Replacements at an antibody interface with a Streptomyces NTF2 family protein

The site studied here poses a mixed chemical problem. A loop crowded with acidic side chains (D53, D54, D56 and E59) lies beside a surface of aromatic and aliphatic residues (W34, V80, V85, Y87 and W107), and a short nonpolar patch, I48 and A49, sits at its edge. A binder must offer positive charge and hydrogen bonds to the first region, and nonpolar or aromatic surface to the others, without putting either in the wrong place. The target is a nuclear transport factor 2 (NTF2) family protein from Streptomyces, and the binder is an antibody Fv with a heavy chain (HC) and a light chain (LC). Every structure and every binding effect described here was computed, and none was measured at the bench.

Target sequence: MEPLRVVARLWERIEARDWEGVAALIAEDAVIEWPVSAERIVGRANFIAVNSDDGDADEKPVRVLRILADGDHVVTEVEVPQGHVLYRAVSLWTVRGGEIVGAREYWTSPGQDPAPRWRAGFVEPLAAD

Starting design, HC and LC: VH: QVQLVQSGAEVRKPGASVTVSCKTSGYTLTERNIVWVRQAPGQGLEWMGVIFPKKDKSYFAQKFKGRVTLTRDTSTSTVFMELSSLRSDDTAIYYCARESGFGFFIPSGGRLKFWGQGTLVTVSS VL: DIVMTQSPLSLPVTPGEAASISCRSSQSLVDYHGFSYLDWYLQKPGQSPQLLIYLASYRRTGVPHRFSGSGSGTEFTLKISRVEAEDVGVYYCMQNADYYTFGQGTKVEIK

Predicted complex (target, then binder):
């Protein structure tokens, strides 16, 4: 299966809470890195344990804004609204043999970072959706 | 489909020990942590300890340190709570509960969504 | 240890009335994302506790919308907009910011 389709299917199955289907896309020894929190997930089983839920409460709608692929490498930009906060991520996936073997994900903090005053005259607010 | 089924009621004398088992099903035991809570007759809920079955590591409320041991058997998907040096005020219903998963970017998975049916332990002379 | 204090401890209500239960923690339960690690549980007579609200204000799937949680940091409230006969039982707040601590419980009963 083409790498782009593997990663697109990953997000579809996560949103559907199809954890068996998600596991089928992840290599057993895959490593997912989270530089923002300085953590990494080692292995399929841990990836599922961290990402799965018990079908609780508000859904986590995943909005896939962009998928770009070049060979074995796939980049996704996603938004995940959750209550009063909006999580955003850029994820760099590596796919081999129809399976995800690794990723590096940059999840942003919810909320607005402080902007320095020196650039206020050169920027404007981000457009609303 | 997640179920926690506890062992039956127990009667003990002061100074003895008791073990309550909590058999889990509908998930893999090492995926989630198990919390033990007790409730004396007519009283509120009291946390006793938590076991992290993945690493077989346990942590306890200060009141119970030295008297409670938590263990697990992954082959039978069962956790065990042993309370030693029993006193009459240890008479209570003992519950196991499983932490819920919530997804990776919310830092807390500590909510207790799934509970066992409770095990009455009576300590009387 | 974080101490959780509930009030009132007993709350007799007429069916159809609103009910309000307070919970106060000895330390802030909020993280830097703005989530408060505070759950609400209901224990109906003869049953195990059941989760109603988590992270102060999020309803467990299947919990009726007449239950709502609010508050942040150290002060929290559970409201039942129209109490029904099936809502009888003892309500507990619980912090899970530093392991676990339950409040004393609030017994809600039909008067």
């Amino acid at each position: 299966m083409e790498p782009l389709r593997v990663v697109a299917r990953l997000w579809e199955r996560i949103e559907a809470r199809d954890w068996e289907g998600v596991a089928a896309l992840i290599a057993e020894d895959a490593v997912i890195e989270w530089p923002v929190s300085a953590e990494r997930i080692v292995g399929r089983a841990n990836f599922i344990a961290v990402n799965s839920d018990d079908g609780d409460a508000d859904e986590k709608p995943v909005r896939v804004l962009r998928i770009l692929a070049d060979g074995d490498h796939v980049v996704t930009e996603v938004e995940v609204p959750q209550g009063h906060v909006l999580y955003r991520a850029v994820s760099l996936w590596t796919v081999r043999g129809g399976e995800i073997v690794g990723a590096r994900e940059y999840w942003t903090s919810p909320g607005q970072d402080p902007a320095p005053r020196w650039r206020a005259g050169f920027v404007e607010p981000l457009a609303a959706d | 489909q997640v179920q926690l089924v506890q062992s039956g009621a127990e009667v003990r004398k002061p100074g003895a020990s008791v073990t309550v088992s909590c058999k889990t099903s509908g998930y893999t035991l090492t995926e989630r942590n198990i919390v033990w809570v007790r409730q004396a007759p007519g009283q509120g809920l009291e946390w006793m300890g938590v076991i992290f079955p993945k690493k077989d590591k346990s942590y306890f409320a200060q009141k119970f340190k030295g008297r409670v041991t938590l263990t697990r058997d992954t082959s039978t998907s069962t956790v065990f709570m042993e309370l030693s040096s029993l006193r009459s005020d240890d008479t209570a219903i003992y519950y196991c509960a499983r932490e819920s998963g919530f997804g990776f970017f919310i830092p807390s998975g500590g909510r207790l969504k799934f509970w066992g049916q409770g095990t009455l332990v009576t300590v009387s002379s | 240890d974080i101490v959780m204090t509930q009030s009132p401890l007993s709350l007799p209500v007429t069916p159809g009335e609103a009910a309000s239960i307070s919970c106060r923690s000895s330390q802030s339960l909020v993280d830097y994302h703005g989530f408060s690690y505070l759950d609400w549980y209901l224990q109906k007579p003869g049953q195990s506790p059941q989760l109603l609200i988590y992270l102060a204000s999020y309803r467990r799937t299947g919990v009726p919308h007449r239950f709502s949680g609010s508050g942040s940091g150290t002060e929290f409230t559970l409201k039942i907009s129209r109490v029904e006969a099936e809502d009888v039982g003892v309500y507990y707040c619980m912090q899970n910011a530093d392991y676990y601590t339950f409040g004393q419980g609030t017994k809600v009963e039909i008067k």

Residues are numbered sequentially along each chain, not by an antibody scheme. In the starting model, HC R98 formed a salt bridge with target D54, and HC K113 formed one with target D56. HC F104 and F105 lay against target W107, while LC F35 and Y58 covered target V85 and G83. Each round below tested one or more replacements on the best design so far.

1. Round 1 combined HC E31I in CDR-H1 with HC G103S in CDR-H3. The predicted effect was negative, and the starting design was kept. E31 had made only slight contact with target A49, and G103 had lain lightly along target V50, N51, S52, D53 and K60. Neither new side chain was placed with confidence, so the contacts do not explain the loss. An isoleucine might have been expected to suit A49, and the round cannot show which replacement did the harm.

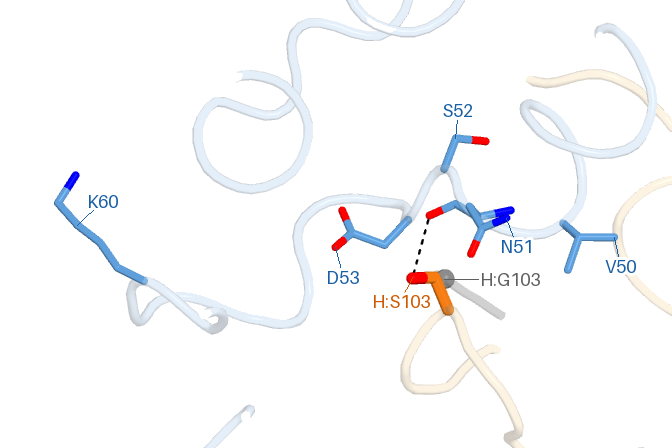
Close-up of HC G103S near target V50, N51, S52, D53 and K60, with the old side chain in gray, the new one in orange and the target's residues in blue. Each close-up shows one of several predicted models, with close polar atoms joined by dashes; the text counts only contacts that most of the models share.

2. Round 2 paired two CDR-H3 replacements, HC F104R and HC P107F. The predicted effect was positive, and both were carried forward. F104 had rested on target W107. R104 kept that contact, added target W11, W34 and N51, and formed a hydrogen bond to N51 and a salt bridge with target E105. Residue 107 had no steady target contact before or after, and the backbone hydrogen bond from HC F102 to target K60 was lost. The gain may reflect a positive charge finding an acidic partner, though the two replacements were not separated.

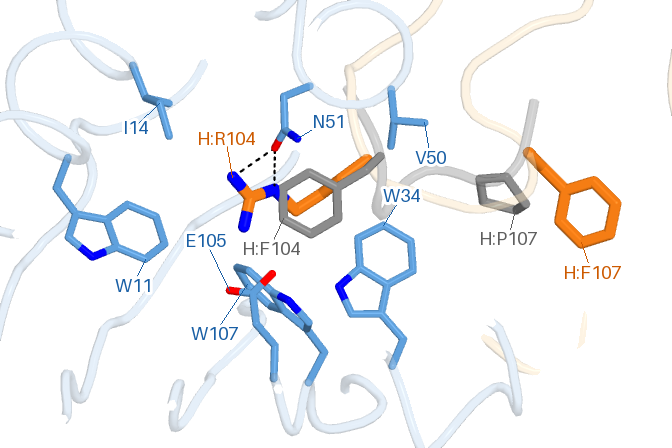
Close-up of HC F104R and P107F with target W11, I14, W34, V50, N51, E105 and W107.

3. Round 3 joined HC K113E in CDR-H3 to LC F35Y in CDR-L1. The predicted effect was strongly negative, and the best design so far was unchanged. K113 had formed a salt bridge with target D56 and a side-chain hydrogen bond to the backbone of target D54. LC F35 had sat against target H84 and V85. The new contacts could not be assigned reliably, but a glutamate beside D54 and D56 would be expected to meet like charge. How much the added tyrosine hydroxyl contributed is unknown.

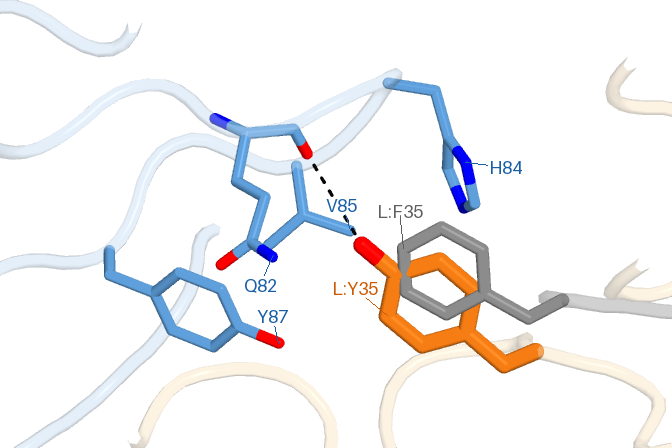
Close-up of LC F35Y with target Q82, H84, V85 and Y87.

4. Round 4 tested a single CDR-H3 replacement, HC G101K. The predicted effect was positive, and K101 joined the best design so far. G101 had only brushed target D53 and D54. The lysine side chain formed hydrogen bonds to the backbone of target V50 and S52, while the backbone of residue 101 bonded to D54. HC R104 meanwhile lost its contacts with target N51, E105 and W107. Because this replacement was made alone, the predicted gain belongs to it, probably because a long, positively charged side chain supplied polar contacts that glycine could not.

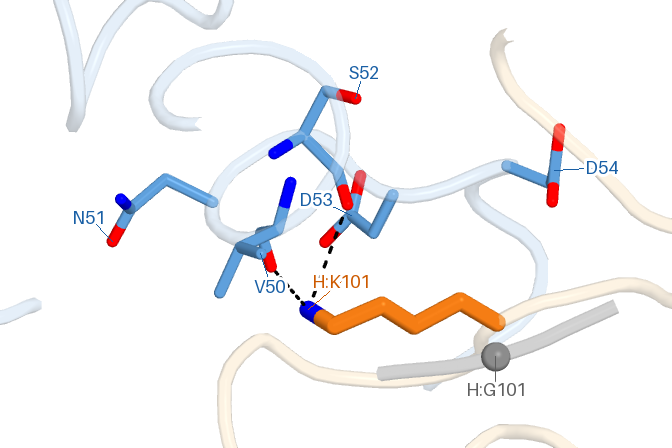
Close-up of HC G101K with target V50, N51, S52, D53 and D54.

5. Round 5 made three replacements: HC E99S and R104T in CDR-H3, and LC Y58K in CDR-L2. Together they had a strongly negative predicted effect and were not kept. E99 had no steady target contact. R104 had lain against target I14 and N51, and LC Y58 had covered target G83 while hydrogen bonding to both the side chain and the backbone of target H84. None of the new side chains was placed with confidence. Threonine is shorter than arginine and uncharged, and lysine lacks tyrosine's ring, so either change could have cost contacts.

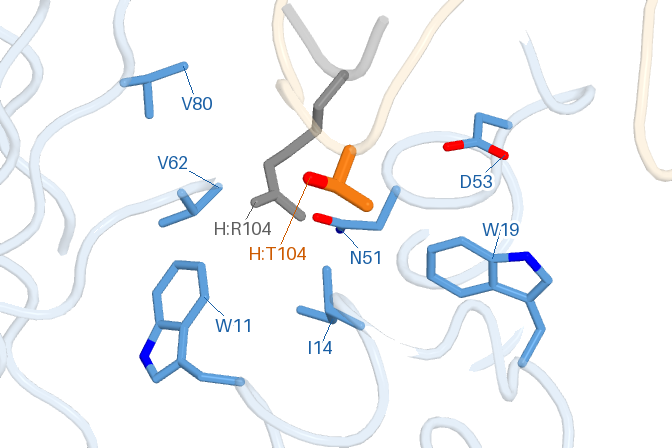
Close-up of HC R104T with target W11, I14, W19, N51, D53, V62 and V80.

6. Round 6 placed HC E31F in CDR-H1 and LC V30L in CDR-L1. The predicted effect was positive, and both replacements were retained. E31 had touched target A49, whereas F31 covered both I48 and A49. LC residue 30 had no steady target contact in either form, although the backbone of nearby LC G34 gained a hydrogen bond to target H84. A nonpolar ring is a more natural neighbor than a carboxylate for isoleucine and alanine, which may account for part of the gain.

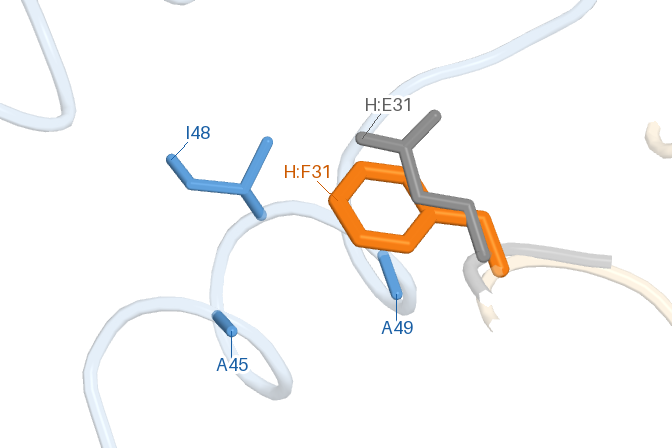
Close-up of HC E31F with target A45, I48 and A49.

7. Round 7 changed two of the heavy chain's phenylalanines, through HC F31H and HC F107P. The predicted effect was strongly negative, and the best design so far stood. H31 still lay on target I48 and A49. F107, which by this stage rested on target Y87 and W107, gave way to a proline with no steady target contact. HC R104 also lost its salt bridges with target E15 and E59, along with an unfavorable approach to target R17. It gained contact with N51, and HC K54 gained a hydrogen bond to N46. Loss of the aromatic ring and of the charge pairs is the likeliest reason.

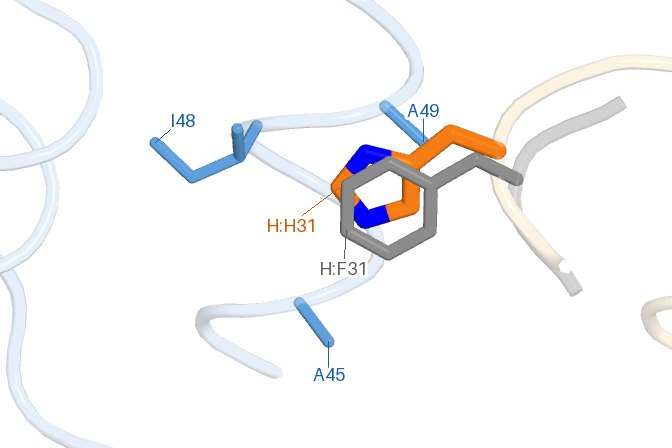
Close-up of HC F31H with target A45, I48 and A49.

8. Round 8 brought in HC F31W, R104D and F107W together. The predicted effect was strongly negative, and none was adopted. R104 had formed salt bridges with target E15 and E59 and had lain against target R17 and W19; D104 made only light contact with target Q82 and Y87. The new HC W107 kept Y87 but lost target W107, while HC W31 held on to I48 and A49. LC H33 also let go of Y87, and a new salt bridge between HC R32 and target D54 did not make up the difference. Reversing the charge at 104 near two glutamates is a plausible cause, though not an isolated one.

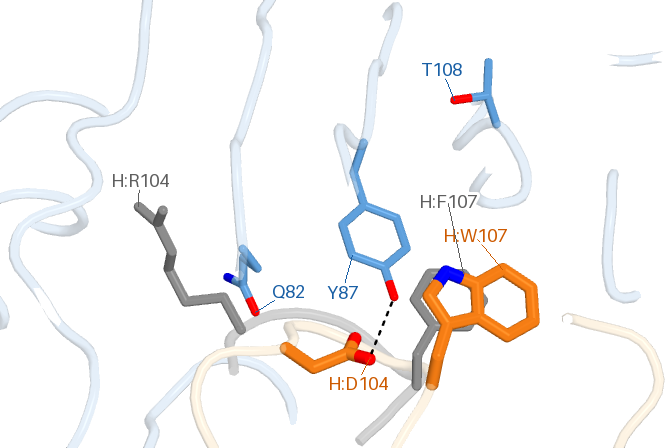
Close-up of HC R104D and F107W with target Q82, Y87 and T108, the old binder laid onto the new pose.

9. Round 9 altered three CDR-H3 positions, with HC F102L, S108T and G109Q. The predicted effect was positive, and all three entered the best design so far. L102 lay against target D56 just as F102 had, and residues 108 and 109 had no steady target contact before or after. Elsewhere, HC K54 gained a hydrogen bond to target N46, and the backbone of HC R104 gained one to Q82. These shifts may have helped, but the contacts at the replaced positions do not explain the improvement.

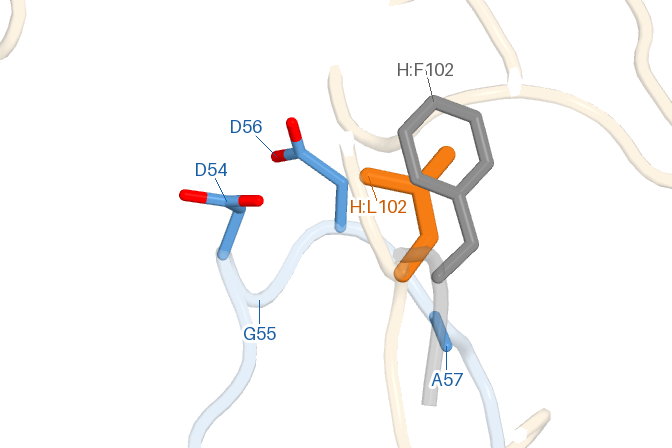
Close-up of HC F102L with target D54, G55, D56 and A57.

10. Round 10 tried HC F114W in CDR-H3 with LC T61I in CDR-L2. The predicted effect was close to neutral, and the best design so far was left as it was. F114 had lain against target D54, and W114 touched it only lightly. LC T61 had used its side chain to hydrogen bond to the backbone of target D56; I61 made a backbone-to-backbone bond there instead and reached A57. One contact weakened while another was replaced, which is consistent with little net change.

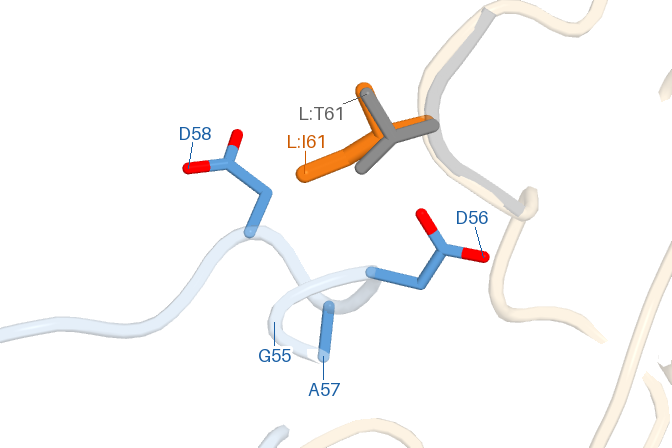
Close-up of LC T61I with target G55, D56, A57 and D58.

11. Round 11 paired HC F31H with HC K101N. No clear predicted effect emerged, and neither replacement was carried forward. H31 kept A49 but lost I48. N101 kept a side-chain hydrogen bond to the backbone of S52 and lay on D53, but gave up the bonds to V50 and D54. New hydrogen bonds from HC S100 to D54 and from LC Y54 to D56 may have offset these losses.

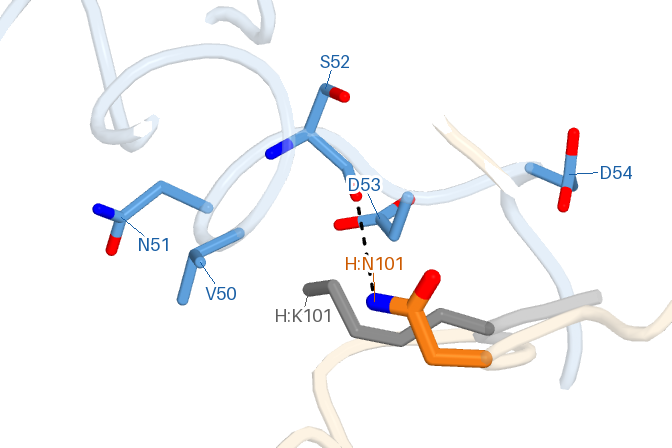
Close-up of HC K101N with target V50, N51, S52, D53 and D54.

12. Round 12 took HC R104F and HC F107P together. The predicted effect was strongly negative, and the best design so far was kept. R104 had formed salt bridges with target E15 and E59, and hydrogen bonds to E59, K60 and Q82. F104 turned instead to target W11, I14, N51, V62 and W107. P107 kept Y87 but lost W107. The whole pose shifted, and HC K101 lost its backbone pairing with D54. Phenylalanine found nonpolar neighbors but could not replace the charge pairs, a likely though unseparated cause.

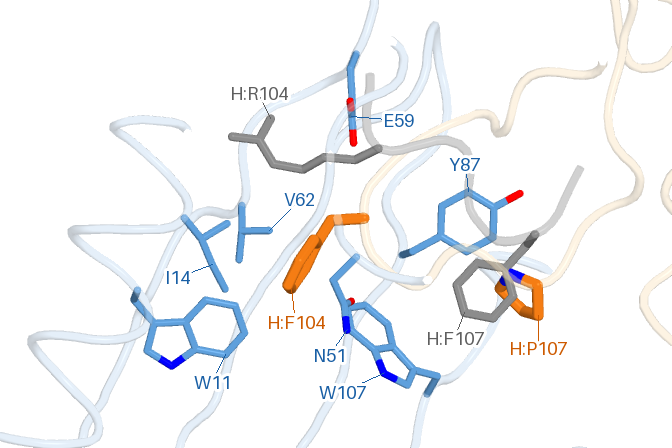
Close-up of HC R104F and F107P with target W11, I14, N51, E59, V62, Y87 and W107.

13. Round 13 replaced two light-chain tyrosines, with LC Y32H in CDR-L1 and LC Y58H in CDR-L2. The predicted effect was roughly neutral, and the tyrosines stayed. Y32 had lain against target S109, a contact H32 did not keep. H58 still covered G83 but lost both hydrogen bonds to H84. The lost contacts evidently carried little weight in the prediction, for reasons the model does not show.

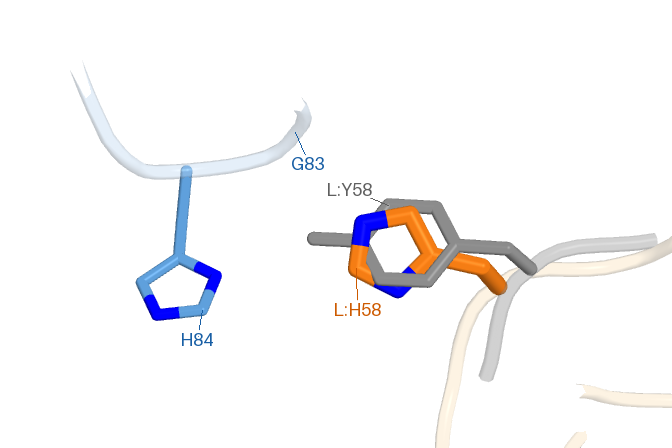
Close-up of LC Y58H with target G83 and H84.

14. Round 14 coupled HC K54Y in CDR-H2 with HC K101R in CDR-H3. The predicted effect was negative, and both lysines were retained. K54 had hydrogen bonded to target N46, which Y54 only grazed. R101 kept the bonds to the backbone of V50 and S52 and added one to N51, so its own contacts do not account for the loss. Light-chain contacts with S109 and H84 also disappeared, and the round does not show which replacement was responsible.

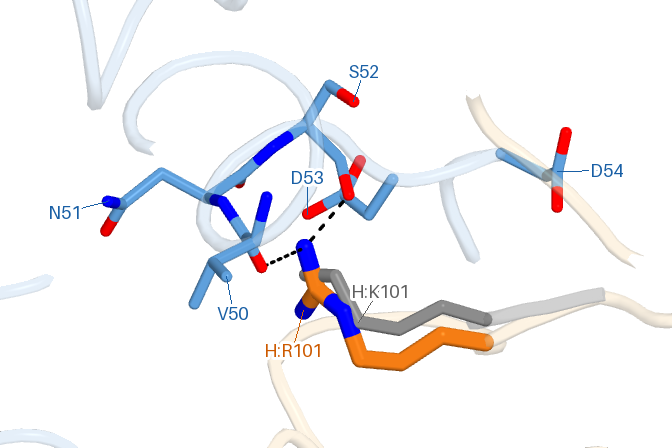
Close-up of HC K101R with target V50, N51, S52, D53 and D54.

The best design overall was therefore the one reached in round 9. It carried HC E31F, G101K, F102L, F104R, P107F, S108T and G109Q, with LC V30L. Its predicted effect relative to the starting design was strongly positive, and its modelled interface was moderately confident.

Final design, HC and LC: VH: QVQLVQSGAEVRKPGASVTVSCKTSGYTLTFRNIVWVRQAPGQGLEWMGVIFPKKDKSYFAQKFKGRVTLTRDTSTSTVFMELSSLRSDDTAIYYCARESKLGRFIFTQGRLKFWGQGTLVTVSS VL: DIVMTQSPLSLPVTPGEAASISCRSSQSLLDYHGFSYLDWYLQKPGQSPQLLIYLASYRRTGVPHRFSGSGSGTEFTLKISRVEAEDVGVYYCMQNADYYTFGQGTKVEIK

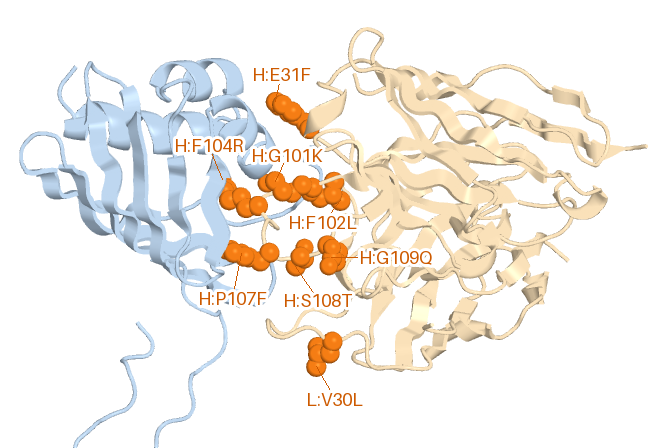
The whole final complex, with the target in pale blue, the binder in pale orange and the side chains that differ from the start as orange spheres.

What this target wants from a binder, as far as the predictions show, is positive charge against its acidic residues and aromatic surface beside Y87 and W107. The clearest single result was at HC 101, where lysine was favored over glycine. Asparagine there came out about even in a pair, and arginine appeared in a losing pair, so positive charge alone does not settle the choice. At HC 104 the predictions favored arginine, which could reach E15 and E59; threonine, aspartate and phenylalanine all appeared in strongly negative combinations. At HC 107 they favored phenylalanine. Proline fared badly twice and tryptophan once, always alongside other replacements.

Lysine at HC 113 suits D56, and glutamate there is best avoided, although its one test was shared with LC F35Y. At HC 31, phenylalanine fits the I48 and A49 patch, but histidine was tolerated in one pair, and isoleucine and tryptophan came with losses, so nonpolar character is no guarantee. LC 58 accepted tyrosine or histidine, while lysine appeared only in a losing set. LC 61 and HC 114 looked more forgiving, since isoleucine and tryptophan, tested together, changed little. The predictions thus favor keeping the charge pairs and the aromatic contact at HC 107 intact, and testing further replacements one at a time.